The target is 6-carboxy-5,6,7,8-tetrahydropterin synthase from Actinomycetes, possibly a single domain of it.

Target sequence: MMIEIGGGPFVFSAAHAGLHEGEFEPLHGHTFSVTARLIGGLDEAGMVVDFHLVKDALAAVIAPLRRRTLMPTRPLGGSCWREDDQIFIECGLKRYSLPVQDVVLLPVVNTTTEAIAAYLLQQFLTRIDDDLRIERVELTLSEAPDTAATAAADVPSAEHSVAATSSCETGPRR

Starting design, an 81-residue minibinder: MEVIVRNEEELLAALDRLEEENPGATLSEDDRKLIINLLESIRAADELDFPIKGPGFILDITFTRKGDPVVVNLDVRPREQ

In silico complex, binder last:
Amino acid sequence: MMIEIGGGPFVFSAAHAGLHEGEFEPLHGHTFSVTARLIGGLDEAGMVVDFHLVKDALAAVIAPLRRRTLMPTRPLGGSCWREDDQIFIECGLKRYSLPVQDVVLLPVVNTTTEAIAAYLLQQFLTRIDDDLRIERVELTLSEAPDTAATAAADVPSAEHSVAATSSCETGPRR
Amino acid sequence: MEVIVRNEEELLAALDRLEEENPGATLSEDDRKLIINLLESIRAADELDFPIKGPGFILDITFTRKGDPVVVNLDVRPREQ
């Protein structure tokens, strides 16, 4: 069974500049839309997962990116660093400097829709990772109505690592 | 300095110790917030390095994810300016 939560309030505006052949494109913005799809079995109440949990997790992972400029920490062929109250990023002939509070650093080499989607998926997984009914998560990030990327992960069942504290020293000898 | 951290509290304790060992390298609250956010973000990568240039110093930070714990390398050097 699959549930899908996204669109509507799960949008955020952010700026970025992608890298193409060692050069930054012009800095520009998108209104990104995020959709999460969770696949899993039904519980005794007929639910895969509580919708409020998913909505809260999704809101929490997008909130830090809202109204920020997204920058890669290791821009391919360039450099990114903090100096005093600014984040600097340069590659080729372009250099940007922005106030630290206006920037979100992503651990990527390029702020492509694919890379941001993969980042958001990993952050989302940390907020739902103990739900034993979820088998797979897909996160779709849309930068425009006609352009999106989907990242996906299978979720291993942690409950079935039977607590190895099953007492091996059973059994007093009676 | 190299430390193994599992959470924000252990990283903050490491930053306090770094300042004690390097009296000229005072980290602002914004520096601390940035460093904590990098720890949170490493879950999406295997390694992340990021330099912070402050008054009179440079802090070179490397995060390396080895399973659950994160290895953090914190090295302070003089800023040539």

The site centers on the target strand from C80 to E83, with L105 and loop residues T73, R74 and P107 nearby. The binder pairs its second strand with that strand and lays its second helix alongside. No affinity experiment backs what follows; structures and outcomes alike are computed predictions.

## Trial 1: S41A and P51T

Binder S41, in the second helix, rests on target P107. Binder P51, in the second strand, touches target W81 and makes a backbone hydrogen bond with R82. In our computational screen, the pair is predicted to leave binding about unchanged, and it is set aside.

A41 still meets P107, suggesting that the serine hydroxyl is dispensable. T51 keeps the backbone bond but loses W81.

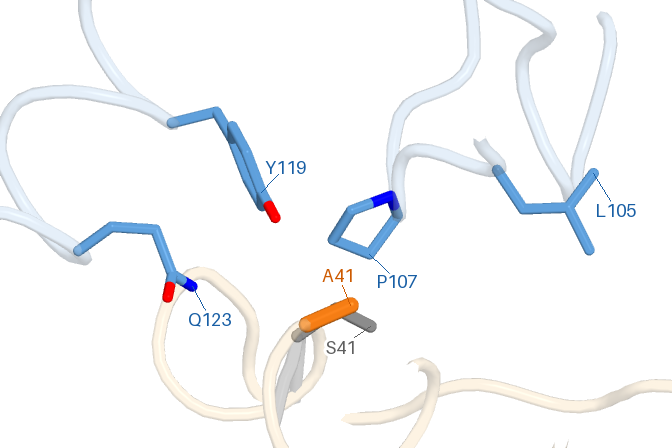
S41A near target L105, P107, Y119 and Q123, with the old side chain gray, the new one orange and target residues blue. Dashes in these pictures mark polar contacts in a single prediction; the discussion ignores those that don't recur across predictions.

## Trial 2: A45G and F50I

Binder A45, in the loop after the second helix, touches target P107. Binder F50, in the second strand, sits against target T73, C80, W81, R82 and L105. This substitution set is predicted to fall far behind the working design and is dropped.

The complex cannot be modelled reliably, so the new contacts are unknown. Losing a broadly engaged ring and loosening the loop could both contribute.

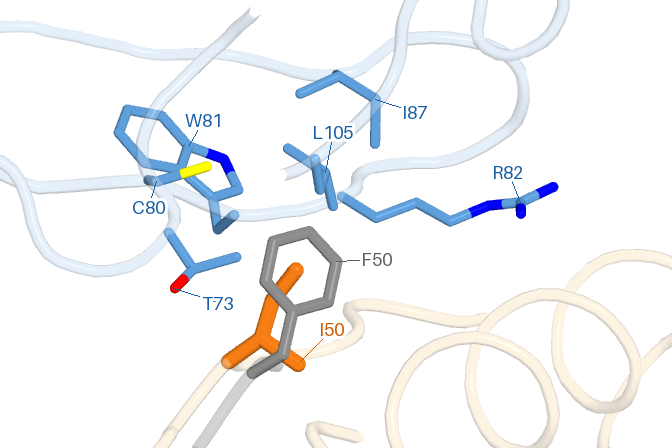
F50I with target T73, C80, W81, R82, I87 and L105.

## Trial 3: F50W and I52L

Binder F50 occupies that same patch, while I52, on the same face of the strand, leans on target R82. Predicted binding strength for this variant is lower than for the working design, which stays as it is.

Again the binder's placement is uncertain. Tryptophan may be too bulky, or leucine may suit the strand less well than beta-branched isoleucine.

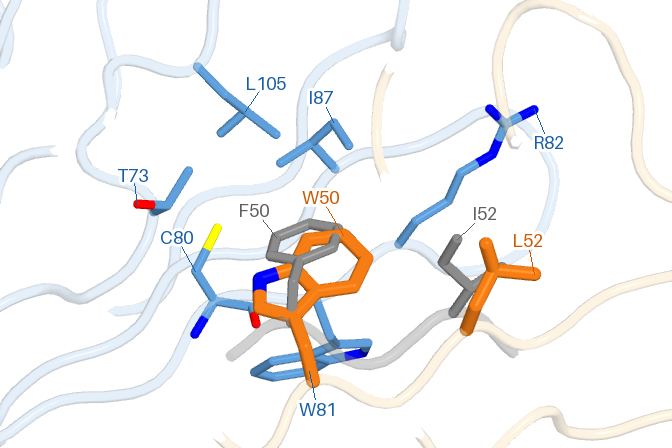
F50W and I52L with target T73, C80, W81, R82, I87 and L105.

## Trial 4: A45W and P55N

Both positions lie in binder loops: A45 touches target P107, and P55 grazes target D84. Here is what the pair does to this binder: it raises predicted affinity. Both mutations enter the working design.

W45 spreads across target T73, R74, P107, V108 and V109, while N55 has no lasting contact. Binder E47 gains a backbone hydrogen bond to target R74, and binder L48 settles against that arginine. Binder R43 and A44 give up contacts with target Y119, Q122 and T126. The broad indole bridging two target loops is the likelier source of the gain, though this trial does not isolate it.

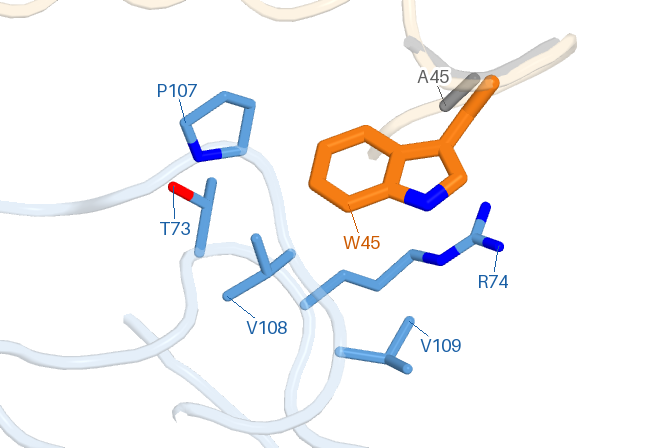
A45W with target T73, R74, P107, V108 and V109, the old binder laid onto the new pose.

## Trial 5: W45G and F50L

Binder W45 covers the two target loops, and F50 spans target T73, C80 to R82, and L105. The screen predicts that these mutations greatly weaken binding, so neither is kept.

G45 holds no stable contact, and L50 retains only W81 and L105. Binder L48 shifts from target R74 to P107. Removing both aromatic rings probably costs more buried surface than the new contacts elsewhere restore.

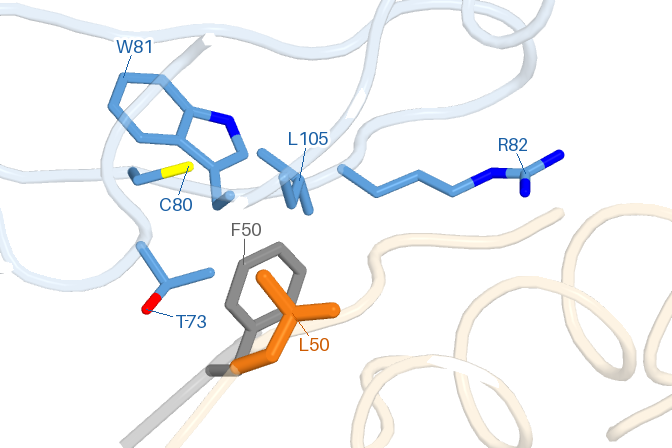
F50L with target T73, C80, W81, R82 and L105.

## Trial 6: P51I

Binder P51 touches target W81 and pairs with the backbone of R82. In predicted standing, P51I outperforms the working design and is carried forward.

I51 keeps the backbone bond and loses W81, just as threonine did, so contacts do not explain the gain. Isoleucine may support the strand better than proline. Threonine also favors strands, however, and brought no gain alongside S41A, so removing proline may be only part of the reason.

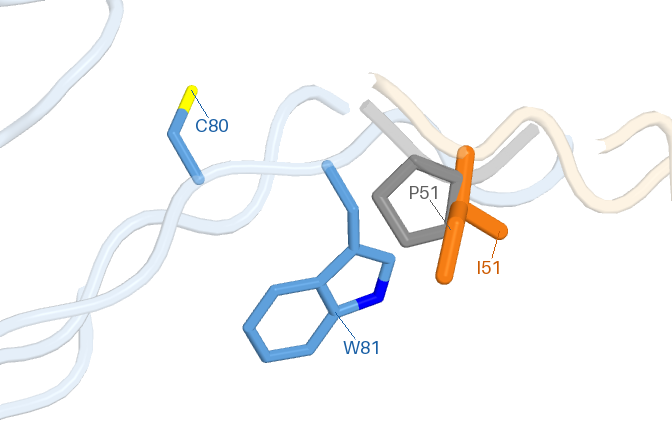
P51I beside target C80 and W81.

## Trial 7: D30S

In the working design, binder D30 in the second helix touches target V100 and hydrogen-bonds to Q101. Computed binding strength for the D30S variant is higher, and it becomes the working design.

S30 instead hydrogen-bonds to target R82, including through the backbone. A small hydroxyl side chain may fit better beside this arginine, which already forms a salt bridge with binder D31.

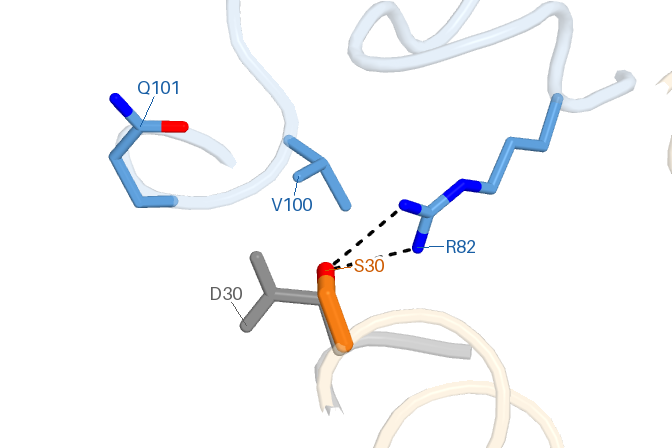
D30S with target R82, V100 and Q101.

## Trial 8: E8D

Binder E8, in the first helix, has no persistent contact with the target. Shortening it to aspartate keeps predicted affinity about the same, and E8 stays.

D8 is equally unengaged, as might be expected of a charge-preserving change away from the interface.

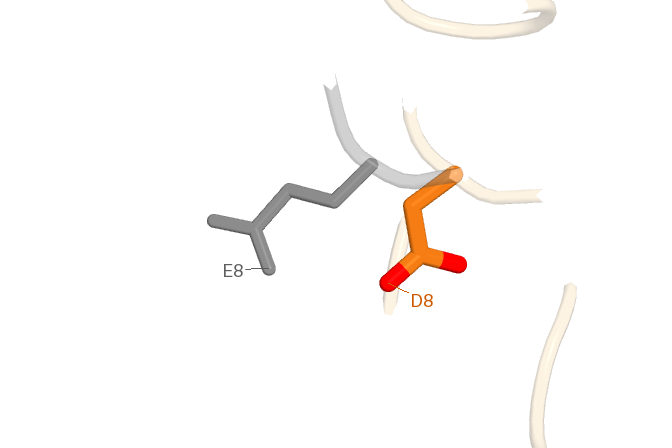
E8D, with no target residue close enough to draw.

## Trial 9: N55K

Binder loop residue N55 only brushes target D84. In the screen, N55K is predicted to leave binding essentially unchanged, and it is not adopted.

K55 also just brushes D84. The opposite charges form no salt bridge, which probably explains the lack of effect.

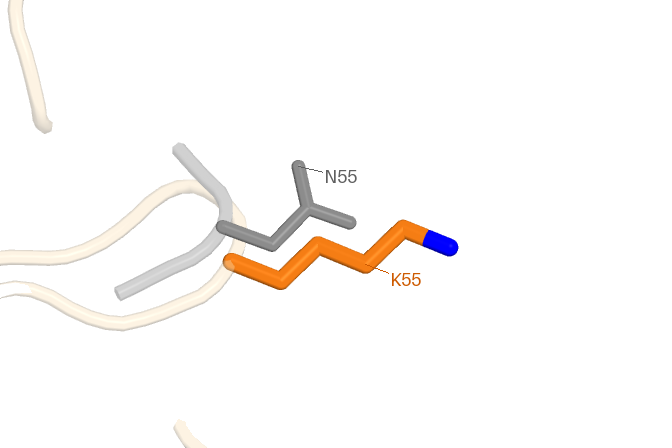
N55K, with no target residue within drawing distance.

## Trial 10: W45G

Binder W45 now lies on target T73, R74, P107 and V108. Replacing it with glycine is predicted to underperform the working design, so tryptophan remains.

G45 loses these contacts. Binder L34 and L38 reach target L105, and binder E40 bonds to target Q123, apparently without compensating. This single mutation supports a role for the indole, although glycine's flexibility may add to the loss.

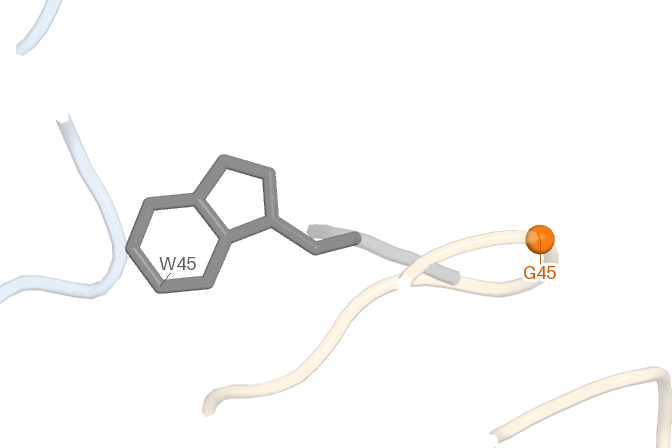
W45G, the old binder laid onto the new pose, with no target residue near enough to draw.

## Trial 11: S28K

Binder S28, in a loop before the second helix, makes only glancing contact with target R82. Modelled binding strength for S28K is about level with the working design, which keeps its serine.

K28 forms a salt bridge with target D85. Such a peripheral ion pair may barely repay the cost of desolvating and ordering a lysine.

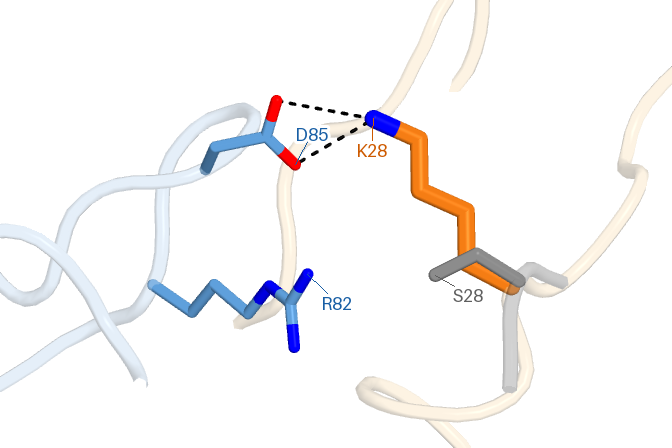
S28K with target R82 and D85.

## Trial 12: L48A and T64I

Binder L48, in the second strand, rests against target T73 and R74. Binder T64, in the third strand, has no regular target partner. Together the mutations lower predicted affinity and are discarded.

A48 scarcely reaches R74, and I64 stays off the target. Lost leucine packing is the likelier cause.

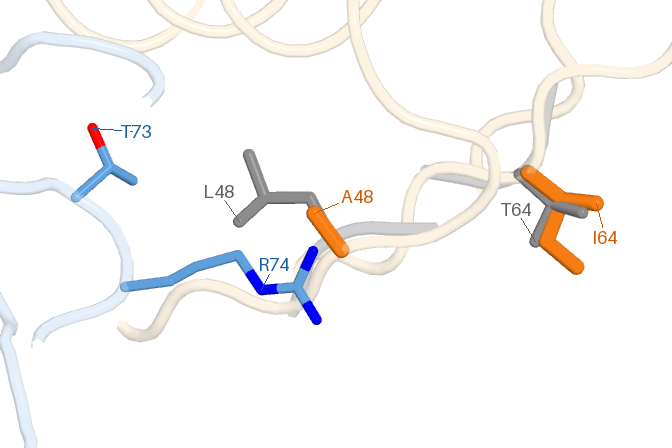
The L48A and T64I variant, with target T73 and R74.

## Trial 13: L48A

Binder L48, against target T73 and R74, now changes alone. Our screen predicts much weaker binding, and leucine stays.

A48 again loses T73 and only skims R74. Leucine probably supplies the reach to cover the threonine and the nonpolar stem of the arginine. The contacts do not explain why the loss is larger without T64I.

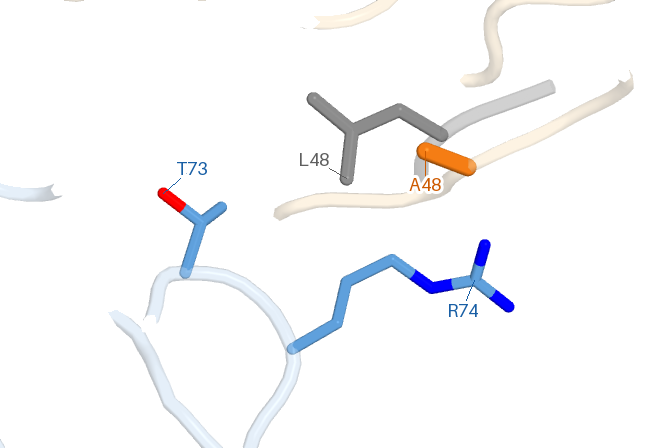
L48A with target T73 and R74.

## Trial 14: L48A and D49T

Binder L48 touches target T73 and R74. Its neighbor D49 formed a salt bridge with R74 in the starting design but now has no consistent partner. This substitution set is predicted to trail the working design and is not kept.

A48 hardly meets R74, and T49 adds no contact. Every variant with L48A loses ground, which points to the missing leucine. Why the loss is milder with D49T is unclear from the contacts.

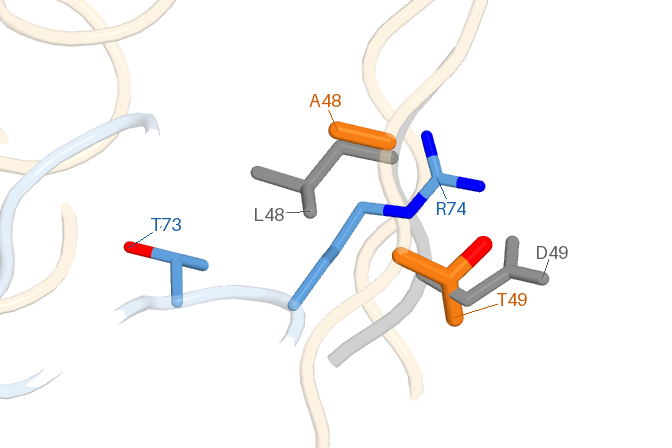
L48A and D49T with target T73 and R74.

## Trial 15: A44G

Binder A44, at the end of the second helix, lightly touches target P107. Here is what A44G does: it sharply lowers predicted affinity. Alanine is retained.

G44 makes no lasting contact, and binder W45 and L48 both lose target T73. Glycine may fray the helix end and unsettle the loop that positions these two side chains.

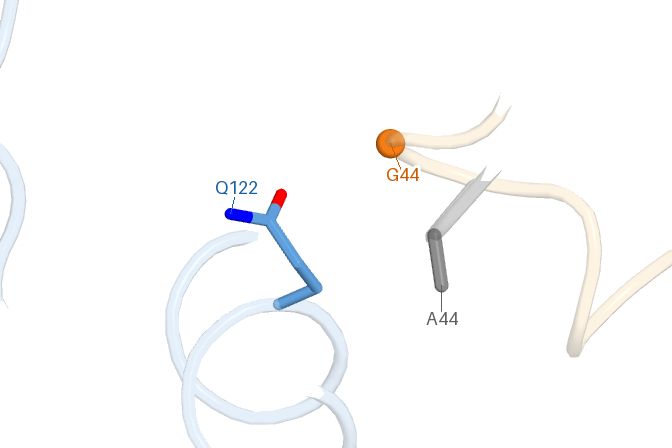
A44G with target Q122, the old binder laid onto the new pose.

## Final design

The best design carries D30S, A45W, P51I and P55N. It is predicted to bind far better than the start, and its interface is modelled with confidence.

Final sequence: MEVIVRNEEELLAALDRLEEENPGATLSESDRKLIINLLESIRAWDELDFIIKGNGFILDITFTRKGDPVVVNLDVRPREQ

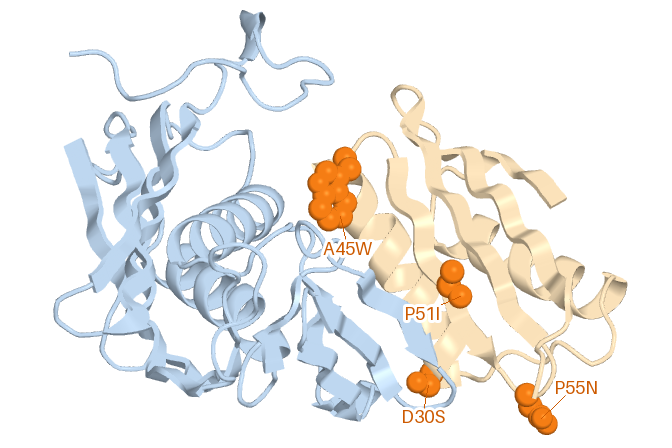
The final complex, with the target pale blue, the binder pale orange and side chains that differ from the start as orange spheres.

## What this target wants

The predictions favor a binder strand that pairs with the backbone of target R82 and D84 through positions 51 and 53, with isoleucine preferred at 51. Binder F50 covers target C80 to R82 and L105. Target R82 is a hub, met by small polar S30, acidic D31 and hydrophobic L34 and I52 from the binder. Binder R79 supplies positive charge to target E83 and D84.

The target loops around T73, R74 and P107 favor a large aromatic at binder position 45 and leucine's nonpolar reach at 48, probably held in place by helix-forming alanine at 44.

The predictions argue against glycine at 44 or 45 and alanine at 48. Replacing F50 also looks risky, although it was only tried alongside other mutations. Lysines at the rim, at binder positions 28 and 55, bring no predicted benefit.